# Designing a minibinder for a GyrI-like protein

The target is a GyrI-like small molecule binding domain-containing protein.

Target sequence: MDEMNMHEGLDYKIKEGIPKISDMPMQQVVSIDVIGDPNTETSKLMKPLYTAAYGVRKIYKANGHVFKVDKLRGRWPQINMVKNKSDWIGTYALPLPNDVTNLPTSGQDIDNVKLEQWQYGKVAYILHVGSYANEGKTIEILLDYISSNGMKIIENSHEEIYLSDPTKTDRDKLKTIILYRICPK

Starting binder sequence: SLEEELKELREEQKEIRKELKKVKDEIEKVENDEKKIRAQFLYDALLYAEDYLQEDIEEVEEEIRRR

Modelled complex:
């Protein structure tokens, strides 16, 4: 029973501000869409998402296959989606083992969650450390790197992966991977 | 072993609790509505992850007691 790796192709220990190009395989995820005003009840989206992911984990554990639920991913496409706050569209997801074929069917708490495959292929990513308010500079570094490598972003592929820092550093700062799918210019 | 599993689970719980504090501070600090809401989503996500982790810890503790 090998430990499953839900973030193949990503280095969670990448140094702040140093972008990287990588190849990521397709990833089964459980996901939930964010549609409308983002000020609405956040727990109504996160509870069913986590219920589904941990439901799968419980089934796998009962069959002798333990996996750790990995970090939350969020996709925030830019195109047309922010005409006003009520049109805000994004998707949160948790990676699952790639051989999952069904979500647990209790039917309660998971009605708006779906099992789907997130395609990646060639990606470019960078680690942002600190407040979300300061992401703009980090995104500029990543976009410049992509362009300088003869690549362009695939439209609407902005993705964030919300890390935790397991080290003993006293830095009380958030860590977020910012990622785009990319292709040749 | 159950003891190693319990140690790993407890270490993960400490990490999540540290992240909860960081995200709570971000919610209080950031002024942009979009970014505040994204922090709130992450906070709720970590709360549910911590709840499930606590269930795992309790199951392992009970299994150790039954030995």
């Amino acid at each position: 029973m090998d430990e499953m790796n839900m973030h193949e192709g990503l280095d969670y220990k990448i140094k702040e501000g140093i972008p990287k190009i990588s190849d990521m395989p397709m990833q089964q995820v459980v996901s939930i869409d964010v549609i409308g005003d983002p000020n609405t009840e956040t727990s109504k989206l996160m509870k069913p998402l986590y219920t589904a992911a941990y439901g799968v984990r419980k089934i796998y554990k009962a069959n002798g296959h333990v996996f750790k639920v990995d970090k939350l991913r969020g996709r925030w496409p830019q195109i047309n989606m922010v005409k006003n706050k009520s049109d805000w569209i994004g998707t949160y997801a948790l990676p699952l083992p790639n051989d999952v074929t069904n979500l647990p069917t209790s039917g309660q708490d998971i009605d708006n969650v779906k099992l789907e495959q997130w395609q990646y292929g060639k990606v470019a990513y960078i680690l942002h450390v600190g407040s979300y308010a300061n992401e703009g500079k980090t995104i500029e570094i990543l976009l410049d790197y992509i362009s300088s490598n003869g690549m362009k972003i695939i439209e609407n592929s902005h993705e964030e992966i919300y890390l935790s820092d397991p080290t003993k550093t006293d830095r009380d700062k958030l860590k977020t991977i910012i990622l785009y799918r990319i292709c040749p210019k | 072993s159950l003891e190693e599993e319990l140690k790993e689970l407890r270490e993960e719980q400490k990490e999540i609790r540290k992240e909860l504090k960081k995200v709570k501070d971000e919610i209080e600090k950031v002024e942009n509505d979009e970014k505040k809401i994204r922090a709130q989503f992450l906070y709720d996500a970590l709360l549910y992850a911590e709840d499930y982790l606590q269930e795992d810890i309790e199951e392992v503790e009970e299994e150790i007691r039954r030995r």

All structures and binding effects here are computed rather than measured, so they may be mistaken.

## Step 1: E55A

Where does the E55A variant stand relative to the starting design in predicted binding?

It comes out ahead, and E55A is carried forward. Neither Glu55 nor its replacement, in the binder's second helix, keeps a steady contact with the target, so contacts do not explain the gain. Alanine favors helices and removes a charge from an acidic stretch, which may help.

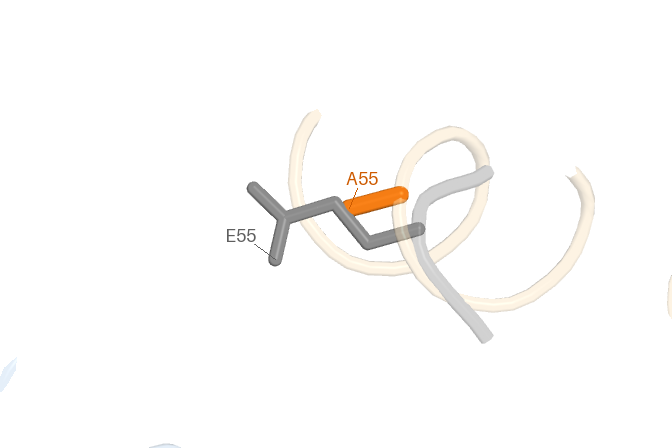
E55A, with no target residue near enough to draw; close-ups show old side chains in gray, new ones in orange and target residues in blue. Only one of the repeated predictions is pictured each time, with dashes for its possible hydrogen bonds; a bond that most other predictions lack is treated as absent in the text.

## Step 2: I37Y

Does I37Y send predicted binding up, send it down or leave it flat?

Down, so it is dropped. Ile37, in the binder's second helix, rests against the target's Gly36 and Thr42. Tyrosine hydrogen-bonds to the Gly36 backbone and reaches the target's Pro38, Trp76 and Trp88, but both it and the binder's Gln40 lose touch with Thr42. The bulky ring may gain its contacts by unsettling the neighboring fit.

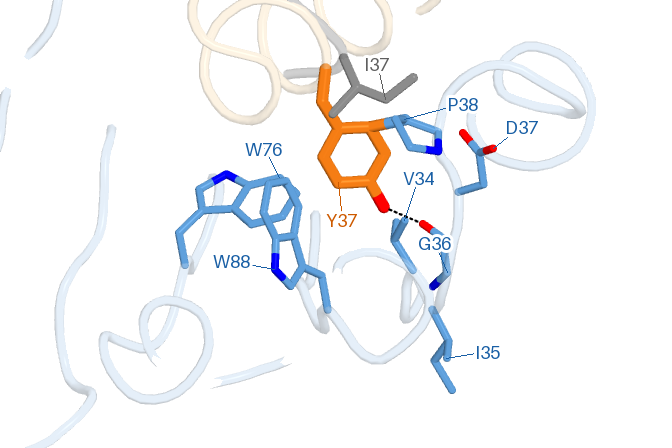
I37Y with the target's Gly36, Pro38, Trp76 and Trp88.

## Step 3: E12Y

Is predicted binding enhanced by E12Y?

No, it is greatly diminished, and Glu12 stays. This first-helix glutamate only grazes the target's Lys68. Tyrosine lies more fully against that lysine, while the binder's distant Glu34 loses the target's Trp88. These changes hardly explain so large a drop, though a negative charge may suit the lysine better than a neutral ring.

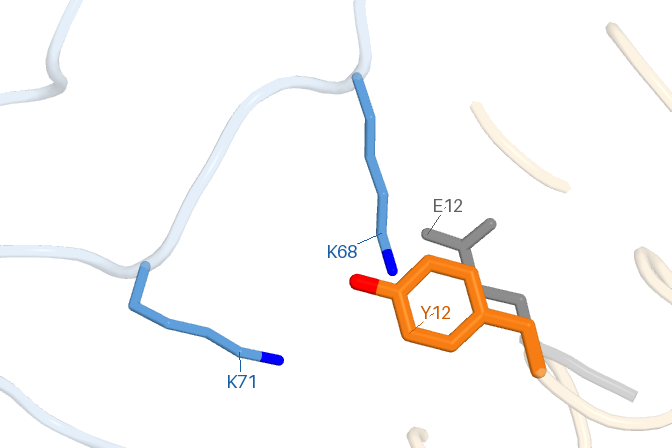
E12Y with the target's Lys68 and Lys71.

## Step 4: F41M

Does F41M undermine the predicted binding of the best design so far?

Yes, severely, and it is discarded. Phe41, in the binder's second helix, fills a largely hydrophobic pocket formed by the target's Val34, Thr42, Leu45, Met46 and Tyr92. Methionine keeps all but Val34. Nearby, the binder's Ile37 picks up the target's Asn39, but Gln40 loses the target's Thr42 and Asp44 loses its backbone hydrogen bond to the target's Ser43. A flexible chain probably fills the pocket less well than a broad, rigid ring.

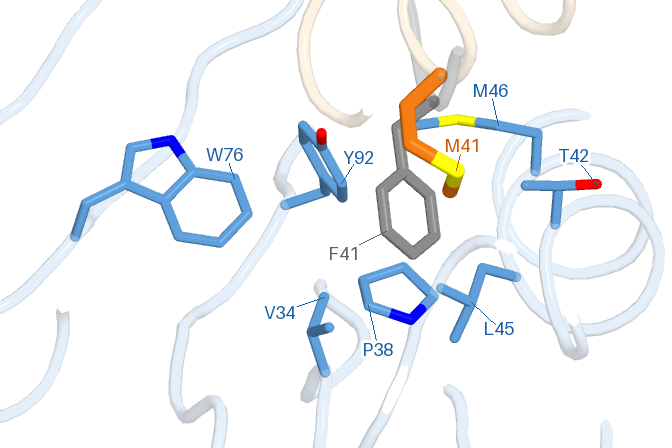
F41M with the target's Val34, Thr42, Leu45, Met46 and Tyr92.

## Step 5: K22N and E34F

True or false: K22N with E34F would boost the binder's predicted affinity.

True, and both are carried forward. In the binder's second helix, Glu34 touches only the target's Trp88, whereas phenylalanine nestles among Trp76, Ile79, Val82 and Trp88. In the first helix, Asn22 keeps the lysine's contact with the target's Asp172 but gives up a hydrogen bond to the Lys173 backbone. The binder's Lys18 now forms a salt bridge with Asp172, while its Tyr52 loses a hydrogen bond to the target's Thr51. Covering a hydrophobic patch with a ring plausibly helps, but neither substitution is tested alone.

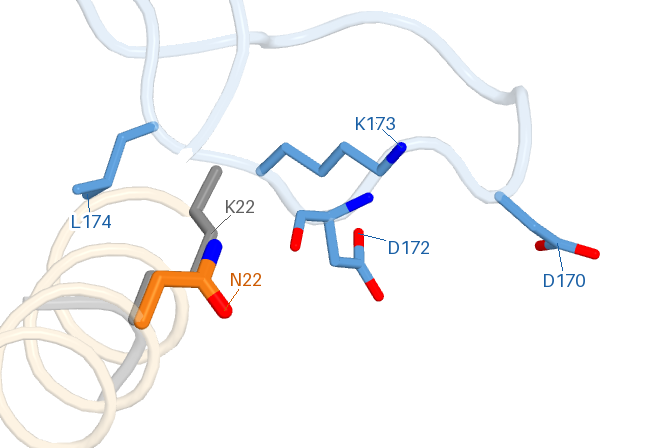
K22N with the target's Asp170, Asp172, Lys173 and Leu174.

## Step 6: E26Y, D33M, Y48S and E59Q

What do E26Y, D33M, Y48S and E59Q together do to predicted binding?

They weaken it drastically, and none is kept. The variant has no reliable modelled placement, so only the old contacts offer clues. The binder's Glu26, in the first helix, hydrogen-bonds to the target's Ser131 and Tyr132 backbone. In the second helix, Asp33 and Glu59 form salt bridges with the target's Lys85 and Lys61, and Tyr48 covers the target's Ser43, Met46, Lys47 and Tyr50. Removing these charges and that ring may cost too much at once.

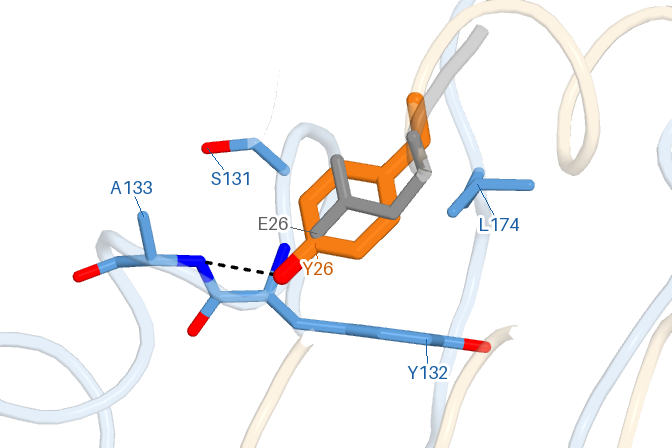
E26Y with the target's Ser131, Tyr132, Ala133 and Leu174.

## Step 7: Q13R and A49V

Where does the variant with Q13R and A49V stand against the best design so far in predicted binding?

About level, so the pair is not adopted. Position 13, in the binder's first helix, has no lasting target contact as glutamine or arginine. In the second helix, Ala49 just brushes the target's Tyr50 and Tyr54, while the larger valine settles against Tyr50. The binder's Glu26 also regains side-chain contact with the target's Tyr132, but these gains bring no clear benefit.

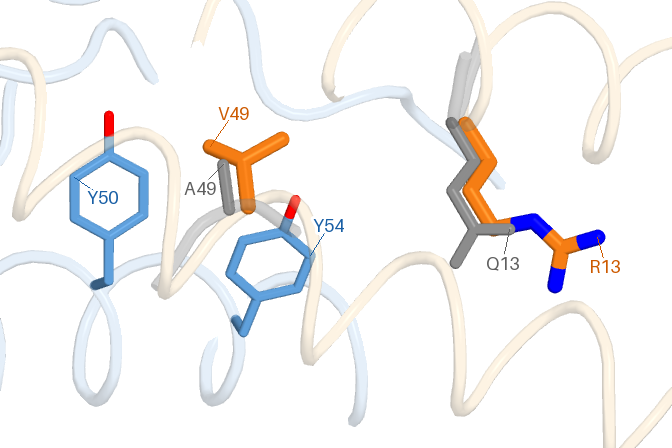
A49V and Q13R with the target's Tyr50 and Tyr54.

## Step 8: E15P, E26D, K29R and F41Y

Is predicted binding up, down or flat with E15P, E26D, K29R and F41Y?

Far down, and the set is dropped. In the binder's first helix, Pro15 sits closer than glutamate to the target's Ser164 and Pro166, Asp26 preserves the glutamate's hydrogen bonds, and Arg29 skims the target's Ser131 as lysine does. Tyr41 retains most of the phenylalanine's pocket contacts and hydrogen-bonds to the target's Ile35 backbone. The binder's Glu12 and Lys18 lose salt bridges to the target's Lys68 and Asp172, although its Glu5 gains one with the target's Lys61. Proline may distort the helix, or burying a hydroxyl may be costly, but no cause is isolated.

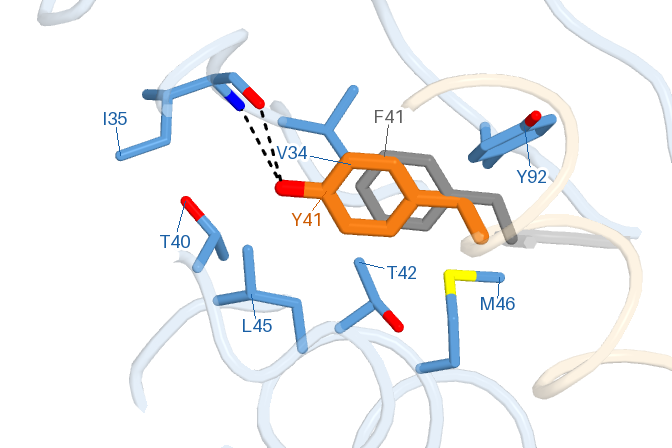
F41Y with the target's Val34, Ile35, Thr42, Leu45, Met46 and Tyr92.

## Step 9: R38H, D44N, Y48F and Y52R

Do R38H, D44N, Y48F and Y52R enhance predicted binding?

No, they diminish it sharply and are set aside. The complex cannot be modelled with confidence. All four lie in the binder's second helix, where Arg38 forms salt bridges with the target's Glu135 and Glu160, and Asp44 hydrogen-bonds to the target's Thr42 and Ser43 backbone. Tyr48 and Tyr52 both lean on the target's Tyr50. Histidine, short and mostly neutral, is probably a poor partner for the glutamates, and asparagine accepts hydrogen bonds less strongly than aspartate. Any of the four could contribute.

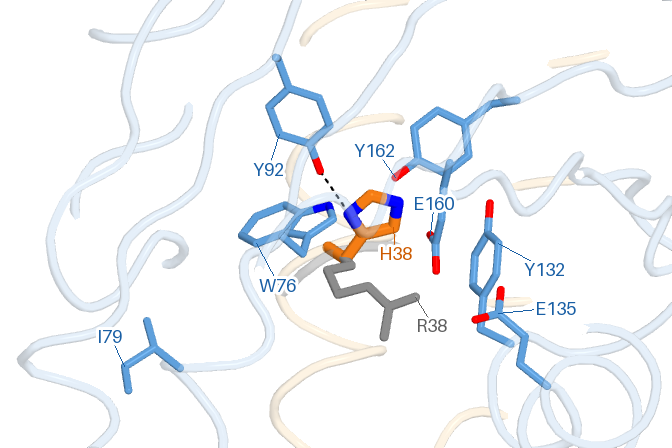
R38H with the target's Trp76, Tyr132, Glu135 and Glu160.

## Step 10: N22F, K35E, F41T and L42M

Would N22F, K35E, F41T and L42M undermine what the best design so far is predicted to do well?

Yes, heavily, so none is retained. The binder's Phe22 adds the target's Lys173 to its Asp172 contact. In the second helix, Glu35 trades the lysine's contact with the target's Ala133 for Ser131, and Met42 meets the target's Tyr162 as leucine does. Thr41 reaches only Met46 and Tyr92 of the target's pocket, and salt bridges along the first helix rearrange. The underfilled pocket is a likely cause, consistent with F41M, though a new negative charge near the target's Glu135 may also hurt.

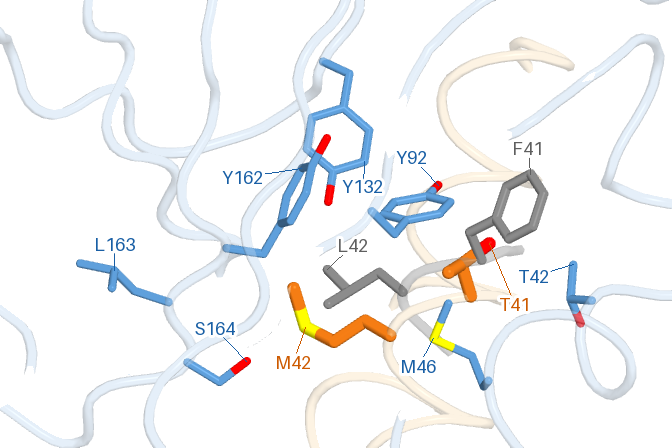
F41T and L42M with the target's Thr42, Met46, Tyr92 and Tyr162.

## Step 11: N22H, E26N, A45F and Y48T

True or false: N22H, E26N, A45F and Y48T would raise predicted affinity.

False; it falls steeply, and the set is rejected. No dependable binding arrangement emerges. Before the change, the binder's Asn22 touches the target's Asp172, Glu26 hydrogen-bonds to the target's Ser131 loop, and Ala45 and Tyr48 lie against the target's Met46 and Tyr50. Phenylalanine may crowd position 45 while threonine leaves the tyrosine's surface uncovered, but their effects cannot be separated from the other two.

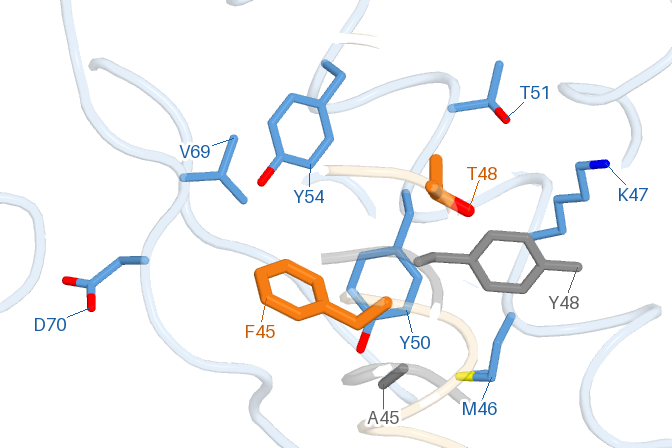
Y48T and A45F with the target's Met46, Lys47, Tyr50 and Tyr54.

## Step 12: E26K, K29R, K35I and R38N

What happens to predicted binding with E26K, K29R, K35I and R38N?

It weakens greatly, and all four are dropped. The binder's position on the target becomes uncertain. Lys26 cannot accept the hydrogen bonds that the glutamate takes from the target's Ser131 loop, and Asn38 has no charge to offer the target's Glu135 and Glu160. The binder also loses Lys35, which lies along the target's Tyr132 and Ala133, and Lys29, which scarcely reaches Ser131. Disrupting the polar contacts of both helices together may explain the result.

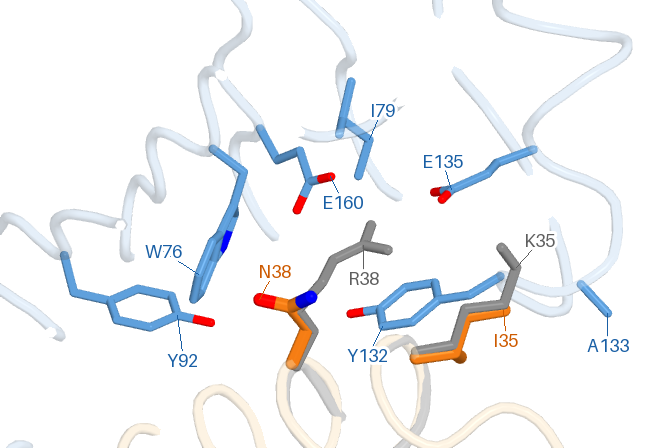
R38N and K35I, laid onto the earlier design's pose, with the target's Tyr132, Ala133, Glu135 and Glu160.

## Step 13: E15N, R38K, Q40N and E59D

Where do E15N, R38K, Q40N and E59D leave predicted binding relative to the best design so far?

Far behind, so the set is not kept. The binder's Lys38 preserves the arginine's salt bridges but loses the target's Ile79. The other substitutions also shorten side chains: Asn15 loses a faint contact with the target's Ser164 and Pro166, Asn40 hardly reaches the target's Thr42, and Asp59 loses the salt bridge to the target's Lys61. The binder's Lys18 also parts from the target's Asp172. These losses may add up, and asparagine and aspartate suit helices less well than the residues they replace.

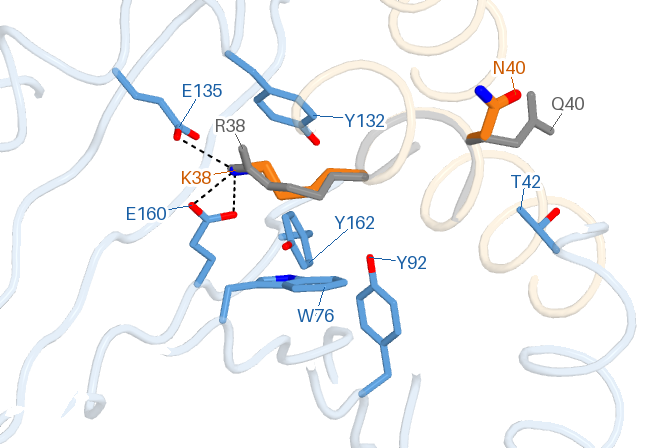
R38K and Q40N with the target's Thr42, Trp76, Glu135 and Glu160.

## Step 14: D33G, I37L, R38K and A49V

Does predicted binding move up, move down or stay flat with D33G, I37L, R38K and A49V?

Up, and all four second-helix substitutions are carried forward. The binder's Gly33 gives up the salt bridge with the target's Lys85 and only grazes Trp88. Leu37 keeps the target's Trp88 while exchanging Pro38 and Thr42 for Gly36 and Thr40. Lys38 again pairs with the target's Glu135 and Glu160, and Val49 meets the target's Tyr50.

Leucine may fit this surface better, but no substitution earns the credit alone. The result does suggest that R38K is not by itself responsible for the drop in step 13. The binder's Gln40 also loses the target's Thr42 here, so that loss probably does not explain earlier setbacks on its own.

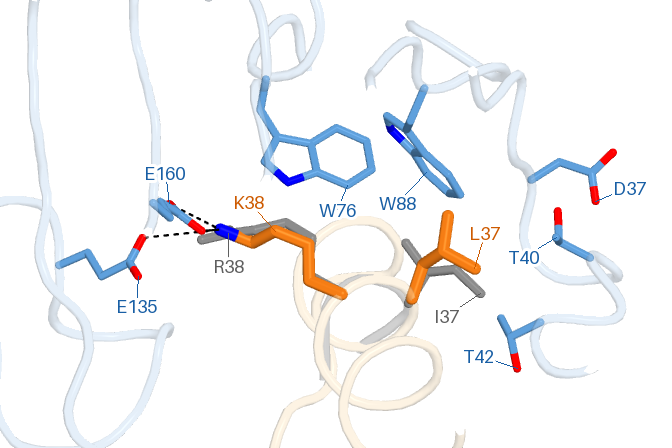
R38K and I37L with the target's Thr40, Trp76, Trp88, Glu135 and Glu160.

## Step 15: A45V

Is predicted binding enhanced by A45V?

No, it is severely diminished, and Ala45 stays. The variant cannot be placed reliably on the target. In the binder's second helix, the alanine's methyl group tucks against the target's Met46 and Tyr50. Even valine seems too bulky for that space, which is consistent with the result for the A45F-containing variant.

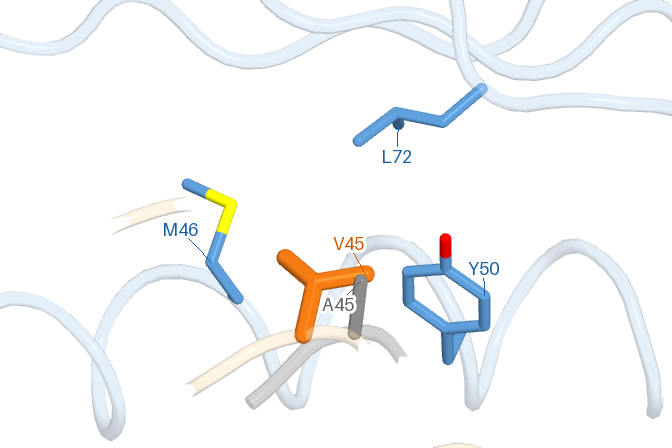
A45V with the target's Met46, Tyr50 and Leu72.

## The resulting design

The best design overall comes from step 14 and carries K22N, D33G, E34F, I37L, R38K, A49V and E55A. Its predicted binding is far better than that of the start, and its interface is modelled with confidence.

Final binder sequence: SLEEELKELREEQKEIRKELKNVKDEIEKVENGFKKLKAQFLYDALLYVEDYLQADIEEVEEEIRRR

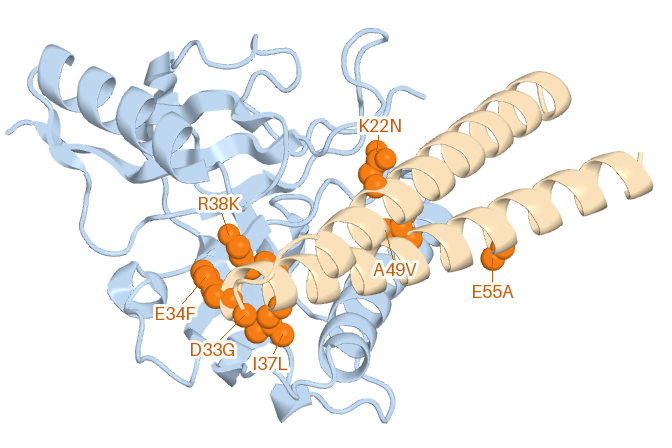
The final complex, with the target in pale blue, the binder in pale orange and side chains that differ from the start as orange spheres.

## What this target wants

The predictions favor an interface carried mainly by the binder's second helix. Single substitutions give the clearest evidence: phenylalanine at 41 for the target's hydrophobic pocket, small alanine at 45 against the target's Met46 and Tyr50, and an aliphatic residue rather than tyrosine at 37. They also favor glutamate at 12 near the target's Lys68, and alanine at 55, away from the interface.

Less directly, the models favor an aromatic ring at binder position 34 for the target's Trp76 and Trp88, and lysine or arginine at 38 for the target's Glu135 and Glu160. The binder's Glu26 and Asp44 supply hydrogen bonds, its Leu42, Tyr48, Val49 and Tyr52 cover target tyrosines, and its Asp56 and Glu59 pair with the target's Arg57 and Lys61.

The predictions argue against enlarging position 45, removing the ring at 41, or stripping several polar contacts at once. A new contact or hydrogen bond does not by itself mean better predicted binding.